Designing an antibody Fv against a DUF2218 domain-containing protein

The target is a DUF2218 domain-containing protein from Actinomycetes: MSDERSSTASVSTTSPERYAKQLAAHLGRRAQVRQIDGDTEITFDEGACLLQPGDNVLHLRASSRDEDGLAIVKDVVGRHLERFGQRHELRVDWHDE

The starting Fv, numbered sequentially along each chain: VH: DVQLQESGPSLVKPSQTLSLTCSVTGDTVASKGWSWIRKFPGNRLEYMGYVSKFGKADYNPSLKSRISITRDTSKNQYYLDLNSVTTEDTATYYCANHLLRYWGQGTLVTVSA VL: DIVLTQSPATLSVTPGNSVSLSCRASQSVGSLLHWYQQKSHESPRLLIKFISELMSGIPSRFSGSGSGTDFTLSINSVETEDFGMYFCQQPLDYPTTFGGGTKLEIK

Computed backbone of the complex, before any changes:
């Protein structure tokens, strides 16, 4: 039985690398940021989020050992991304796994 | 079964550094994040900052680098240092876990000449 | 900073009556809105997490509701043990902030 819970979102954007860098810069004051072959991993005390730039898409994978942590990671990452992309009406729709 | 206990002086003179210790039992300081919060006279709460499980500190900008939060994982303790205090720093200081679910009992620190 | 504005500042109530406490955020906090109770000479106690989820051991007369920027803590049939301070808190954005509090006192 896995202790990890996860949720994913795919955010359509022509600037996936830019948003990943912007999230990392903003959230890096409260989290640990690590770069992995063009992907960005942001690790919070509550869990982690992997940011994977793709072709006109930013893929997000949030994970945590408990449901409260997962909810925090999803909202912190998702709401900040929506705020950064407000001009382009970015939406982050999470799908729990 | 997690318990937190603040310790340190109850009276500090203006311009000095306020230094507090939080002792943690029932959990390990190294594996979690830990916070400091204060309550002013008049019941206003202020989140001061925390130290993450990675040892990285994150501070309320209102404290303008006067604050330092550090830890000693071998003693299972973490610390608050607040520099250059004034009477406006008089408050009850609490330690708490990162989710603010477990709180210490609080310690009143008065800043007075 | 996300400002949380609580109203009223003081709420006087006769035990047995029901009350509602308001918390309004200066911008959306998603689901990240928690409620704390603090009685005299005690530390704050988490009552409700994520808008509406009661913590274990909290009486069912407490409930939370709201979304976006407008949130409510309700106490059905207030008991004498309920008097004290109530704070909302958001951990979404840095720095984490609390509301100014509502004092619940006996009428």
């Amino acid at each position: 039985m896995s202790d990890e819970r996860s949720s994913t979102a795919s955010v359509s954007t022509t600037s996936p690398e830019r948003y990943a860098k912007q999230l990392a810069a903003h959230l890096g004051r409260r989290a640990q940021v690590r770069q992995i072959d063009g992907d960005t991993e942001i690790t919070f005390d509550e869990g982690a989020c992997l940011l994977q730039p793709g072709d006109n898409v930013l893929h997000l994978r949030a994970s945590s050992r408990d449901e409260d942590g997962l909810a925090i990671v999803k909202d912190v990452v998702g709401r900040h991304l929506e705020r950064f992309g407000q001009r382009h009406e970015l939406r982050v729709d999470w799908h729990d796994e | 079964d997690v318990q937190l206990q603040e310790s340190g002086p109850s009276l500090v003179k203006p311009s000095q550094t306020l230094s507090l210790t939080c002792s943690v039992t029932g959990d390990t300081v190294a594996s979690k994040g830990w916070s400091w919060i204060r309550k002013f006279p008049g019941n206003r709460l202020e989140y001061m900052g925390y130290v993450s499980k990675f040892g990285k500190a994150d501070y309320n900008p209102s404290l303008k680098s006067r604050i330092s939060i550090t830890r000693d994982t071998s003693k299972n303790q973490y610390y608050l240092d607040l520099n250059s205090v004034t009477t406006e720093d008089t408050a009850t200081y609490y330690c708490a876990n990162h989710l603010l679910r477990y709180w210490g009992q609080g310690t009143l620190v008065t800043v007075s000449a | 900073d996300i400002v949380l504005t609580q109203s009223p500042a003081t709420l006087s109530v006769t035990p047995g009556n029901s009350v509602s406490l308001s918390c309004r955020a200066s911008q959306s906090v998603g689901s990240l809105l928690h409620w704390y109770q603090q009685k005299s000479h005690e530390s704050p106690r988490l009552l409700i997490k994520f808008i509406s989820e009661l913590m274990s051991g909290i009486p069912s007369r407490f409930s939370g509701s709201g979304s976006g920027t407008d949130f409510t803590l309700s106490i059905n049939s207030v008991e004498t043990e309920d008097f004290g301070m109530y704070f909302c808190q958001q951990p979404l954005d840095y720095p984490t902030t609390f509301g100014g509090g509502t004092k619940l006192e006996i009428k």

All structures and binding effects described here are computed predictions, not measurements.

1. What does light-chain L32M + L92Y do to the starting design? Predicted binding is far weaker, so the parent sequence stays. In the parent, Leu32 in CDR-L1 rests against target Ile72 and Asp75, and Leu92 in CDR-L3 against target Asp75 and Arg79. Flexible methionine and bulky tyrosine may fit this helical surface poorly, but the mutant cannot be placed reliably.

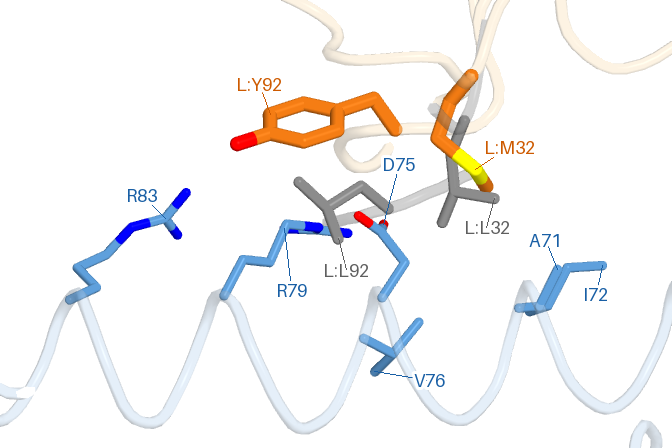
Light-chain L32M + L92Y near target Ile72, Asp75 and Arg79, with old side chains gray, new ones orange and target residues blue. Only one of the repeated predictions is pictured each time, with dashes for its possible hydrogen bonds; the text goes by what most predictions agree on, which may be fewer bonds.

2. How does heavy-chain F54L + K56S with light-chain S31N fare? It is expected to be a weaker binder and is dropped. In CDR-H2, Phe54 covers target Gln32 and Thr43, whereas leucine only grazes Gln32. Ser56 loses lysine's hydrogen bonds to the backbone of target Gly28 and Ala31. Light-chain Asn31 holds target Asp75 through its backbone alone, without serine's side-chain bond. A new backbone hydrogen bond from heavy-chain Gly33 to target Asp45 apparently cannot compensate.

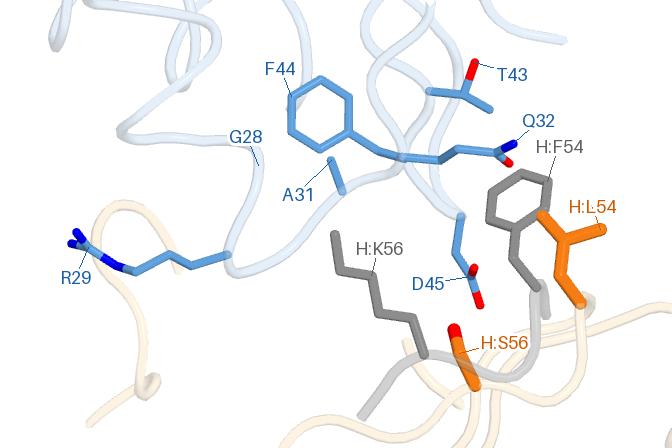
Heavy-chain F54L + K56S near target Gly28, Ala31, Gln32 and Thr43.

3. What follows from heavy-chain S31V + G33A in CDR-H1? The modelled interface deteriorates, and the parent is kept. Neither residue at position 31 engages the target steadily. Ala33 presses against target Asp45, which glycine only brushes, but heavy-chain His98 loses that aspartate, and hydrogen bonds from heavy-chain Tyr50 and Lys56 to target Arg30 and Ala31 disappear. The added methyl may displace its neighbours.

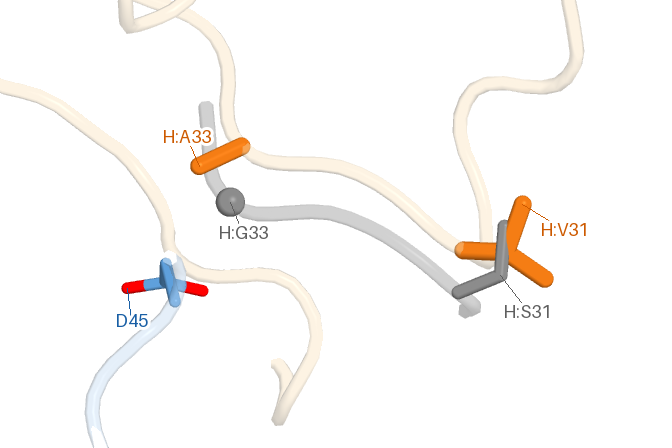
Heavy-chain S31V + G33A, with target Asp45.

4. What happens with heavy-chain Y50N + A57S and light-chain L32W? Predicted binding is much weaker, and the design is set aside. The mutations replace Tyr50, which hydrogen-bonds to the backbone of target Arg30, and Ala57, which skims target Arg29. Tryptophan may be too large for Leu32's place beside target Ile72 and Asp75, although no dependable pose emerges to show this.

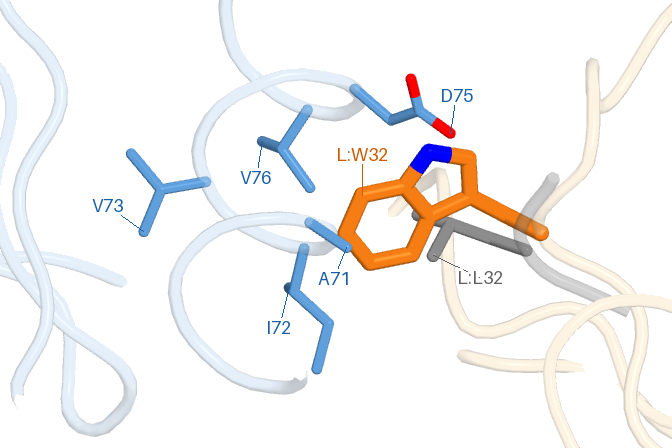
Light-chain L32W laid onto the parent's pose, near target Ile72 and Asp75.

5. Where does heavy-chain D58T with light-chain L32G + Y94S lead? The modelled interface deteriorates sharply, leaving the parent in place. Gly32 gives up leucine's contact with target Ile72 and scarcely reaches Asp75. Thr58 only grazes target Arg29 and Arg30, where aspartate lies against Arg30, and Ser94 thins an already faint contact with these arginines. Lost packing is a plausible cause.

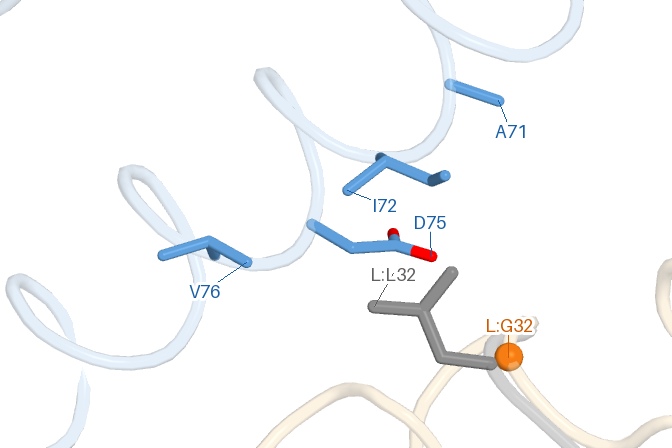
Light-chain L32G near target Ile72 and Asp75.

6. What is the effect of light-chain G30Y + F50Y? This design is expected to be a far weaker binder and is discarded. Gly30 sits at the edge of target Asp75 and Arg79, while Phe50 in CDR-L2 lies across target Asp68, Ala71 and Ile72. A new ring at 30 or a hydroxyl at 50 could crowd the helix, but the mutant's placement is too uncertain to tell.

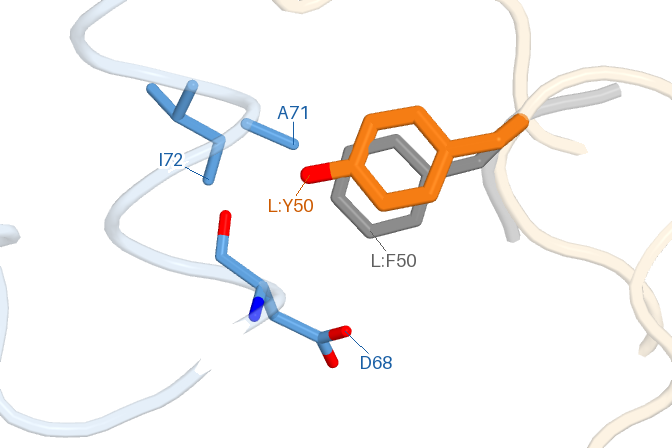
Light-chain F50Y laid onto the parent's pose, near target Asp68, Ala71 and Ile72.

7. How does light-chain L32G + P91V compare with the parent? Predicted binding falls steeply, so neither mutation is kept. Glycine removes the side chain that meets target Ile72 and Asp75. Pro91 has no lasting target contact, though valine could alter the shape of CDR-L3. Without a trustworthy pose, both explanations remain tentative.

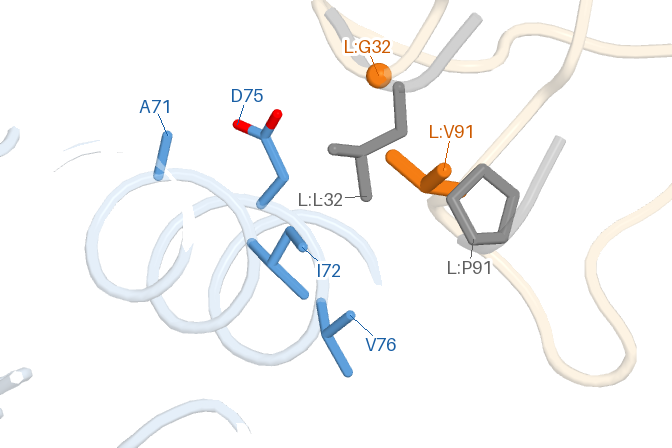
Light-chain L32G + P91V near target Ile72 and Asp75.

8. What comes of light-chain F50I + D93N? The modelled interface deteriorates greatly, and the parent stands. Isoleucine lacks the flat ring that spans target Asp68, Ala71 and Ile72. Asp93 hydrogen-bonds to target His80 and forms a salt bridge with Arg83, which neutral asparagine cannot make. Either loss could matter, but the mutant has no reliable binding orientation.

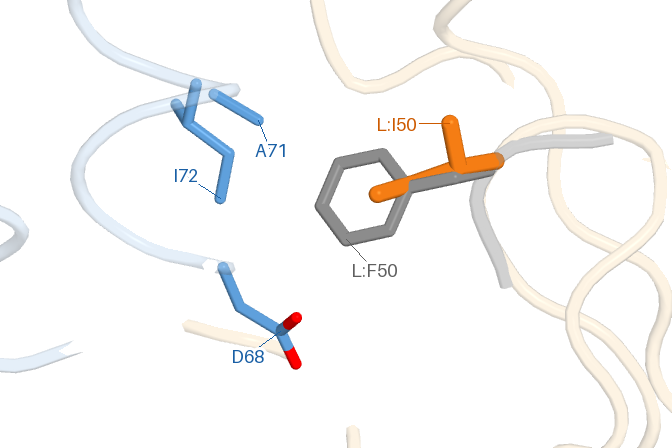
Light-chain F50I laid onto the parent's pose, near target Asp68, Ala71 and Ile72.

9. What does heavy-chain Y50Q + K53R with light-chain Y94Q produce? Predicted binding is stronger, and this becomes the parent sequence. Arg53 keeps lysine's contacts with target Asp45 and adds a hydrogen bond to the backbone of target Phe44. Gln94 settles against target Arg30, which Tyr94 only brushes, and heavy-chain Gly33 gains a backbone hydrogen bond to Asp45. Together these seem to outweigh losing Tyr50's bond to Arg30, as Gln50 makes no steady contact.

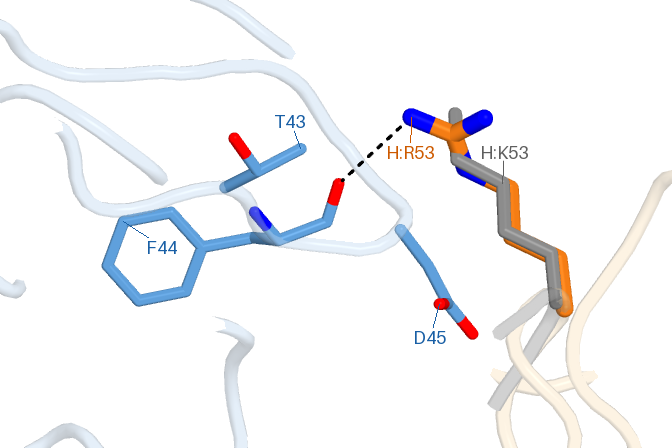
Heavy-chain K53R near target Phe44 and Asp45.

10. How does the new parent respond to heavy-chain G33R + L99N? Predicted binding is far weaker, and the mutations are dropped. Arg33 retains the backbone bond to target Asp45 and adds salt bridges with Asp45 and Glu46. However, Asn99 in CDR-H3 loses leucine's contact with Glu46, while heavy-chain Arg53 loses its backbone bond to Asp45 and His98 its packing there. Complementary charge apparently does not make up for the disturbed fit.

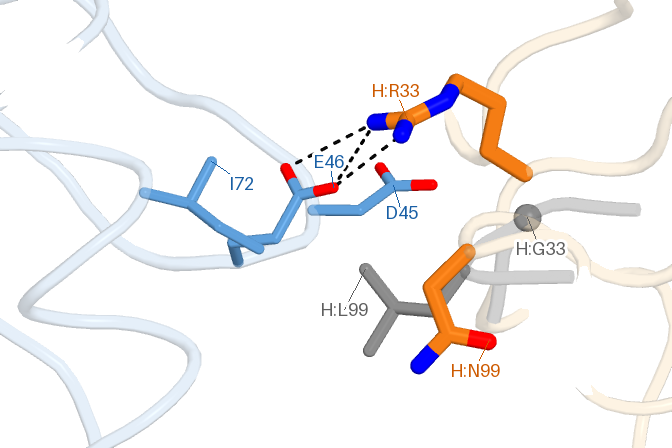
Heavy-chain G33R + L99N near target Asp45 and Glu46.

11. What about heavy-chain D58Y with light-chain Q27W? The modelled interface improves, and both mutations are carried forward. Tyr58 lies against target Arg29 and Arg30, which aspartate only grazes in this parent; aromatic rings suit arginine's long, flat-ended side chain. Trp27 in CDR-L1 trades a hydrogen bond with target Arg83 for packing. Light-chain Asp93 gains a hydrogen bond to target His26 and closer contact with His80. Heavy-chain Arg53 gains a bond to the backbone of target Asp45, although Lys56 releases target Gly28 and Ala31.

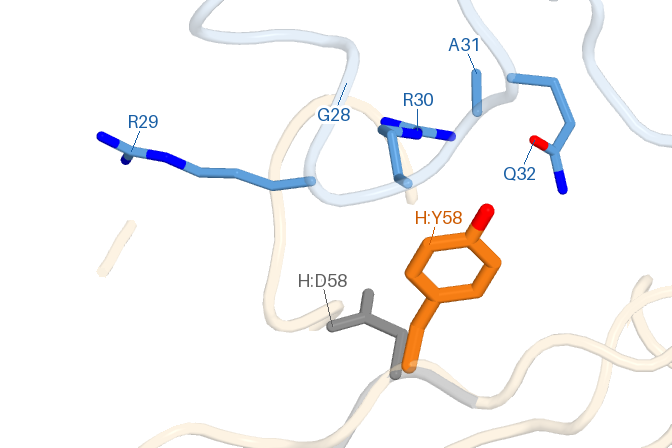
Heavy-chain D58Y near target Arg29 and Arg30.

12. What results from heavy-chain H98L with light-chain P91G? The design is expected to be a stronger binder and becomes the parent. Leu98 sits against target Asp45, where histidine meets Glu46, and neighbouring Leu99 now reaches target Ile72. Gly91 loses the backbone hydrogen bond that proline makes to target Arg30 in the previous parent. Heavy-chain Arg53 also releases target Phe44, and light-chain Leu92 leaves target Val76. Better CDR-H3 packing may contribute, but this mixed exchange does not fully explain the gain.

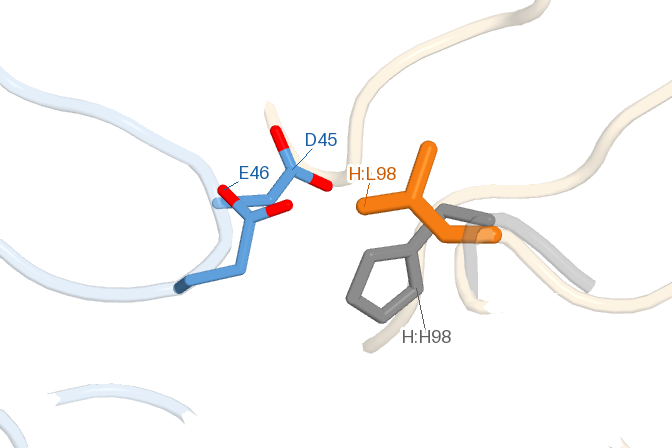
Heavy-chain H98L near target Asp45 and Glu46.

13. How does heavy-chain F54W with light-chain L92E perform? The modelled interface deteriorates markedly, so the parent remains. Trp54 extends phenylalanine's contacts to target Phe44 and Asp45, and Glu92 forms a salt bridge with target Arg83. Yet position 92 keeps only target Arg79 of its former partners, losing Asp75, His80 and the backbone bond to Arg30. Heavy-chain Tyr58 also leaves target Arg29 and Arg30. Glutamate may be unwelcome near Asp75, or the larger ring may shift CDR-H2.

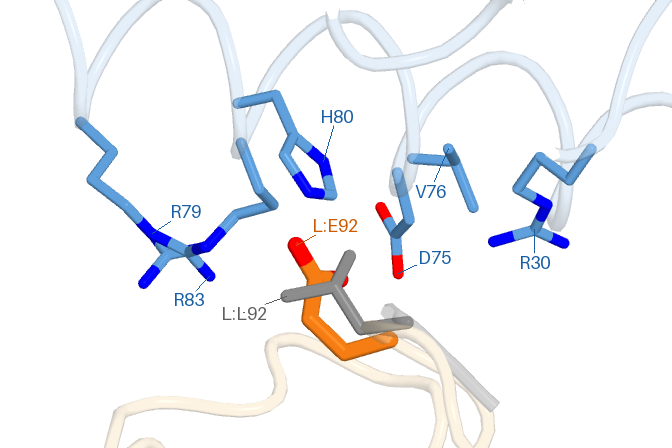
Light-chain L92E near target Arg30, Asp75, Arg79, His80 and Arg83.

14. What do the reversions heavy-chain R53K and light-chain W27Q do? Predicted binding is essentially unchanged, and the parent is retained. Lys53 reproduces arginine's contacts with target Asp45, and Gln27 hydrogen-bonds to target Arg83 again, while light-chain Asp93 loses its bond to target His26 and its packing against His80. Unless their effects cancel, Arg53 and Trp27 are dispensable here, which hints that heavy-chain Tyr58 matters more in design 11.

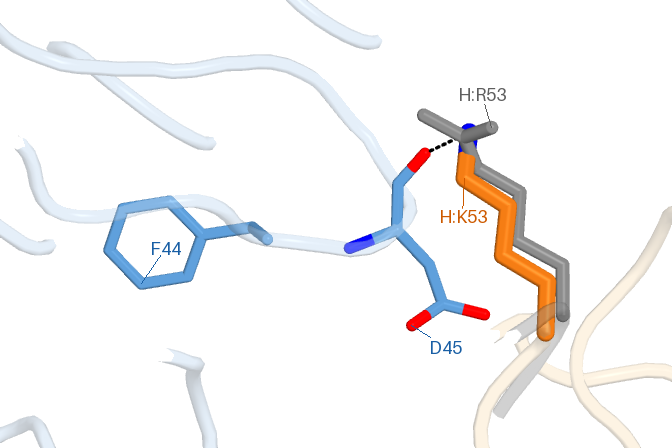
Heavy-chain R53K near target Phe44 and Asp45.

15. What happens with heavy-chain G33K and light-chain G30Q + L32N? The design is expected to be a much weaker binder and is not kept. Long side chains replace Gly33, whose backbone bonds to target Asp45, and Gly30, beside target Asp75 and Arg79. Polar asparagine replaces the leucine against target Ile72. Crowding and lost hydrophobic contact are plausible, though no credible pose is available to check.

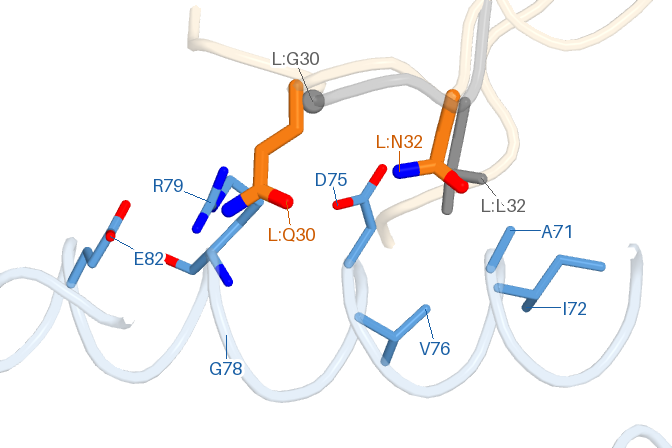
Light-chain G30Q + L32N laid onto the parent's pose, near target Ile72, Asp75 and Arg79.

16. How does heavy-chain R101Y with light-chain F50V + L92V turn out? Predicted binding is weaker, and the parent stays. Tyr101 loses arginine's salt bridge with target Asp68, Val50 no longer reaches target Asp68, Ala71 or Ile72, and light-chain Lys49 stops packing against Asp68. Val92 keeps target Arg30 and Arg79 but loses Asp75 and His80. The valines appear too short to cover the helix.

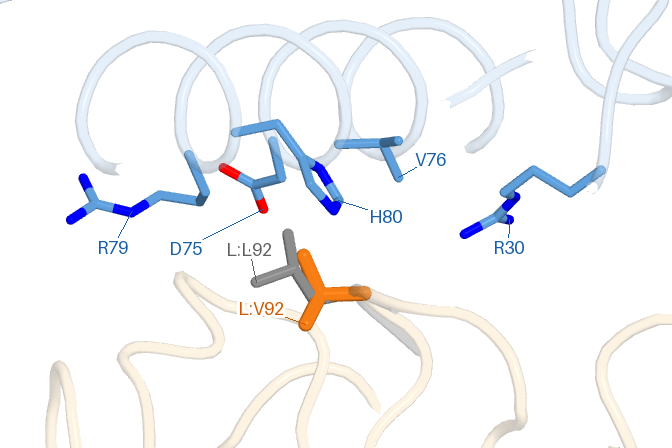
Light-chain L92V near target Arg30, Asp75, Arg79 and His80.

Design 12 is the best overall, with a confidently modelled interface and far stronger predicted binding than the start. It carries heavy-chain Y50Q + K53R + D58Y + H98L and light-chain Q27W + P91G + Y94Q: VH: DVQLQESGPSLVKPSQTLSLTCSVTGDTVASKGWSWIRKFPGNRLEYMGQVSRFGKAYYNPSLKSRISITRDTSKNQYYLDLNSVTTEDTATYYCANLLLRYWGQGTLVTVSA VL: DIVLTQSPATLSVTPGNSVSLSCRASWSVGSLLHWYQQKSHESPRLLIKFISELMSGIPSRFSGSGSGTDFTLSINSVETEDFGMYFCQQGLDQPTTFGGGTKLEIK

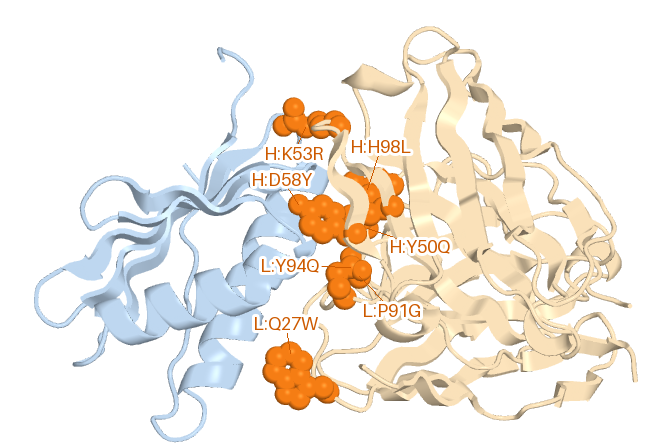
The final complex, with the target pale blue, the binder pale orange and side chains that differ from the start as orange spheres.

Because mutations always come in groups, preferences at single positions are inferences. Along the target helix from Asp68 to Arg83, the predictions favor light-chain Leu32, Phe50 and Leu92 as well-fitted hydrophobic side chains; every design replacing one fares worse. Polar partners surround them: light-chain Lys49 and heavy-chain Arg101 at target Asp68, light-chain Ser31 at Asp75, and light-chain Asp93 at His26 and His80.

Around target Asp45 and Glu46, they favor heavy-chain Gly33, arginine or lysine at 53, and leucines at 98 and 99. Heavy-chain Phe54 suits target Gln32 and Thr43, while heavy-chain Tyr58 and light-chain Gln94 cover target Arg30. They argue against enlarging heavy-chain Gly33 or light-chain Gly30, and against adding salt bridges at the expense of existing packing.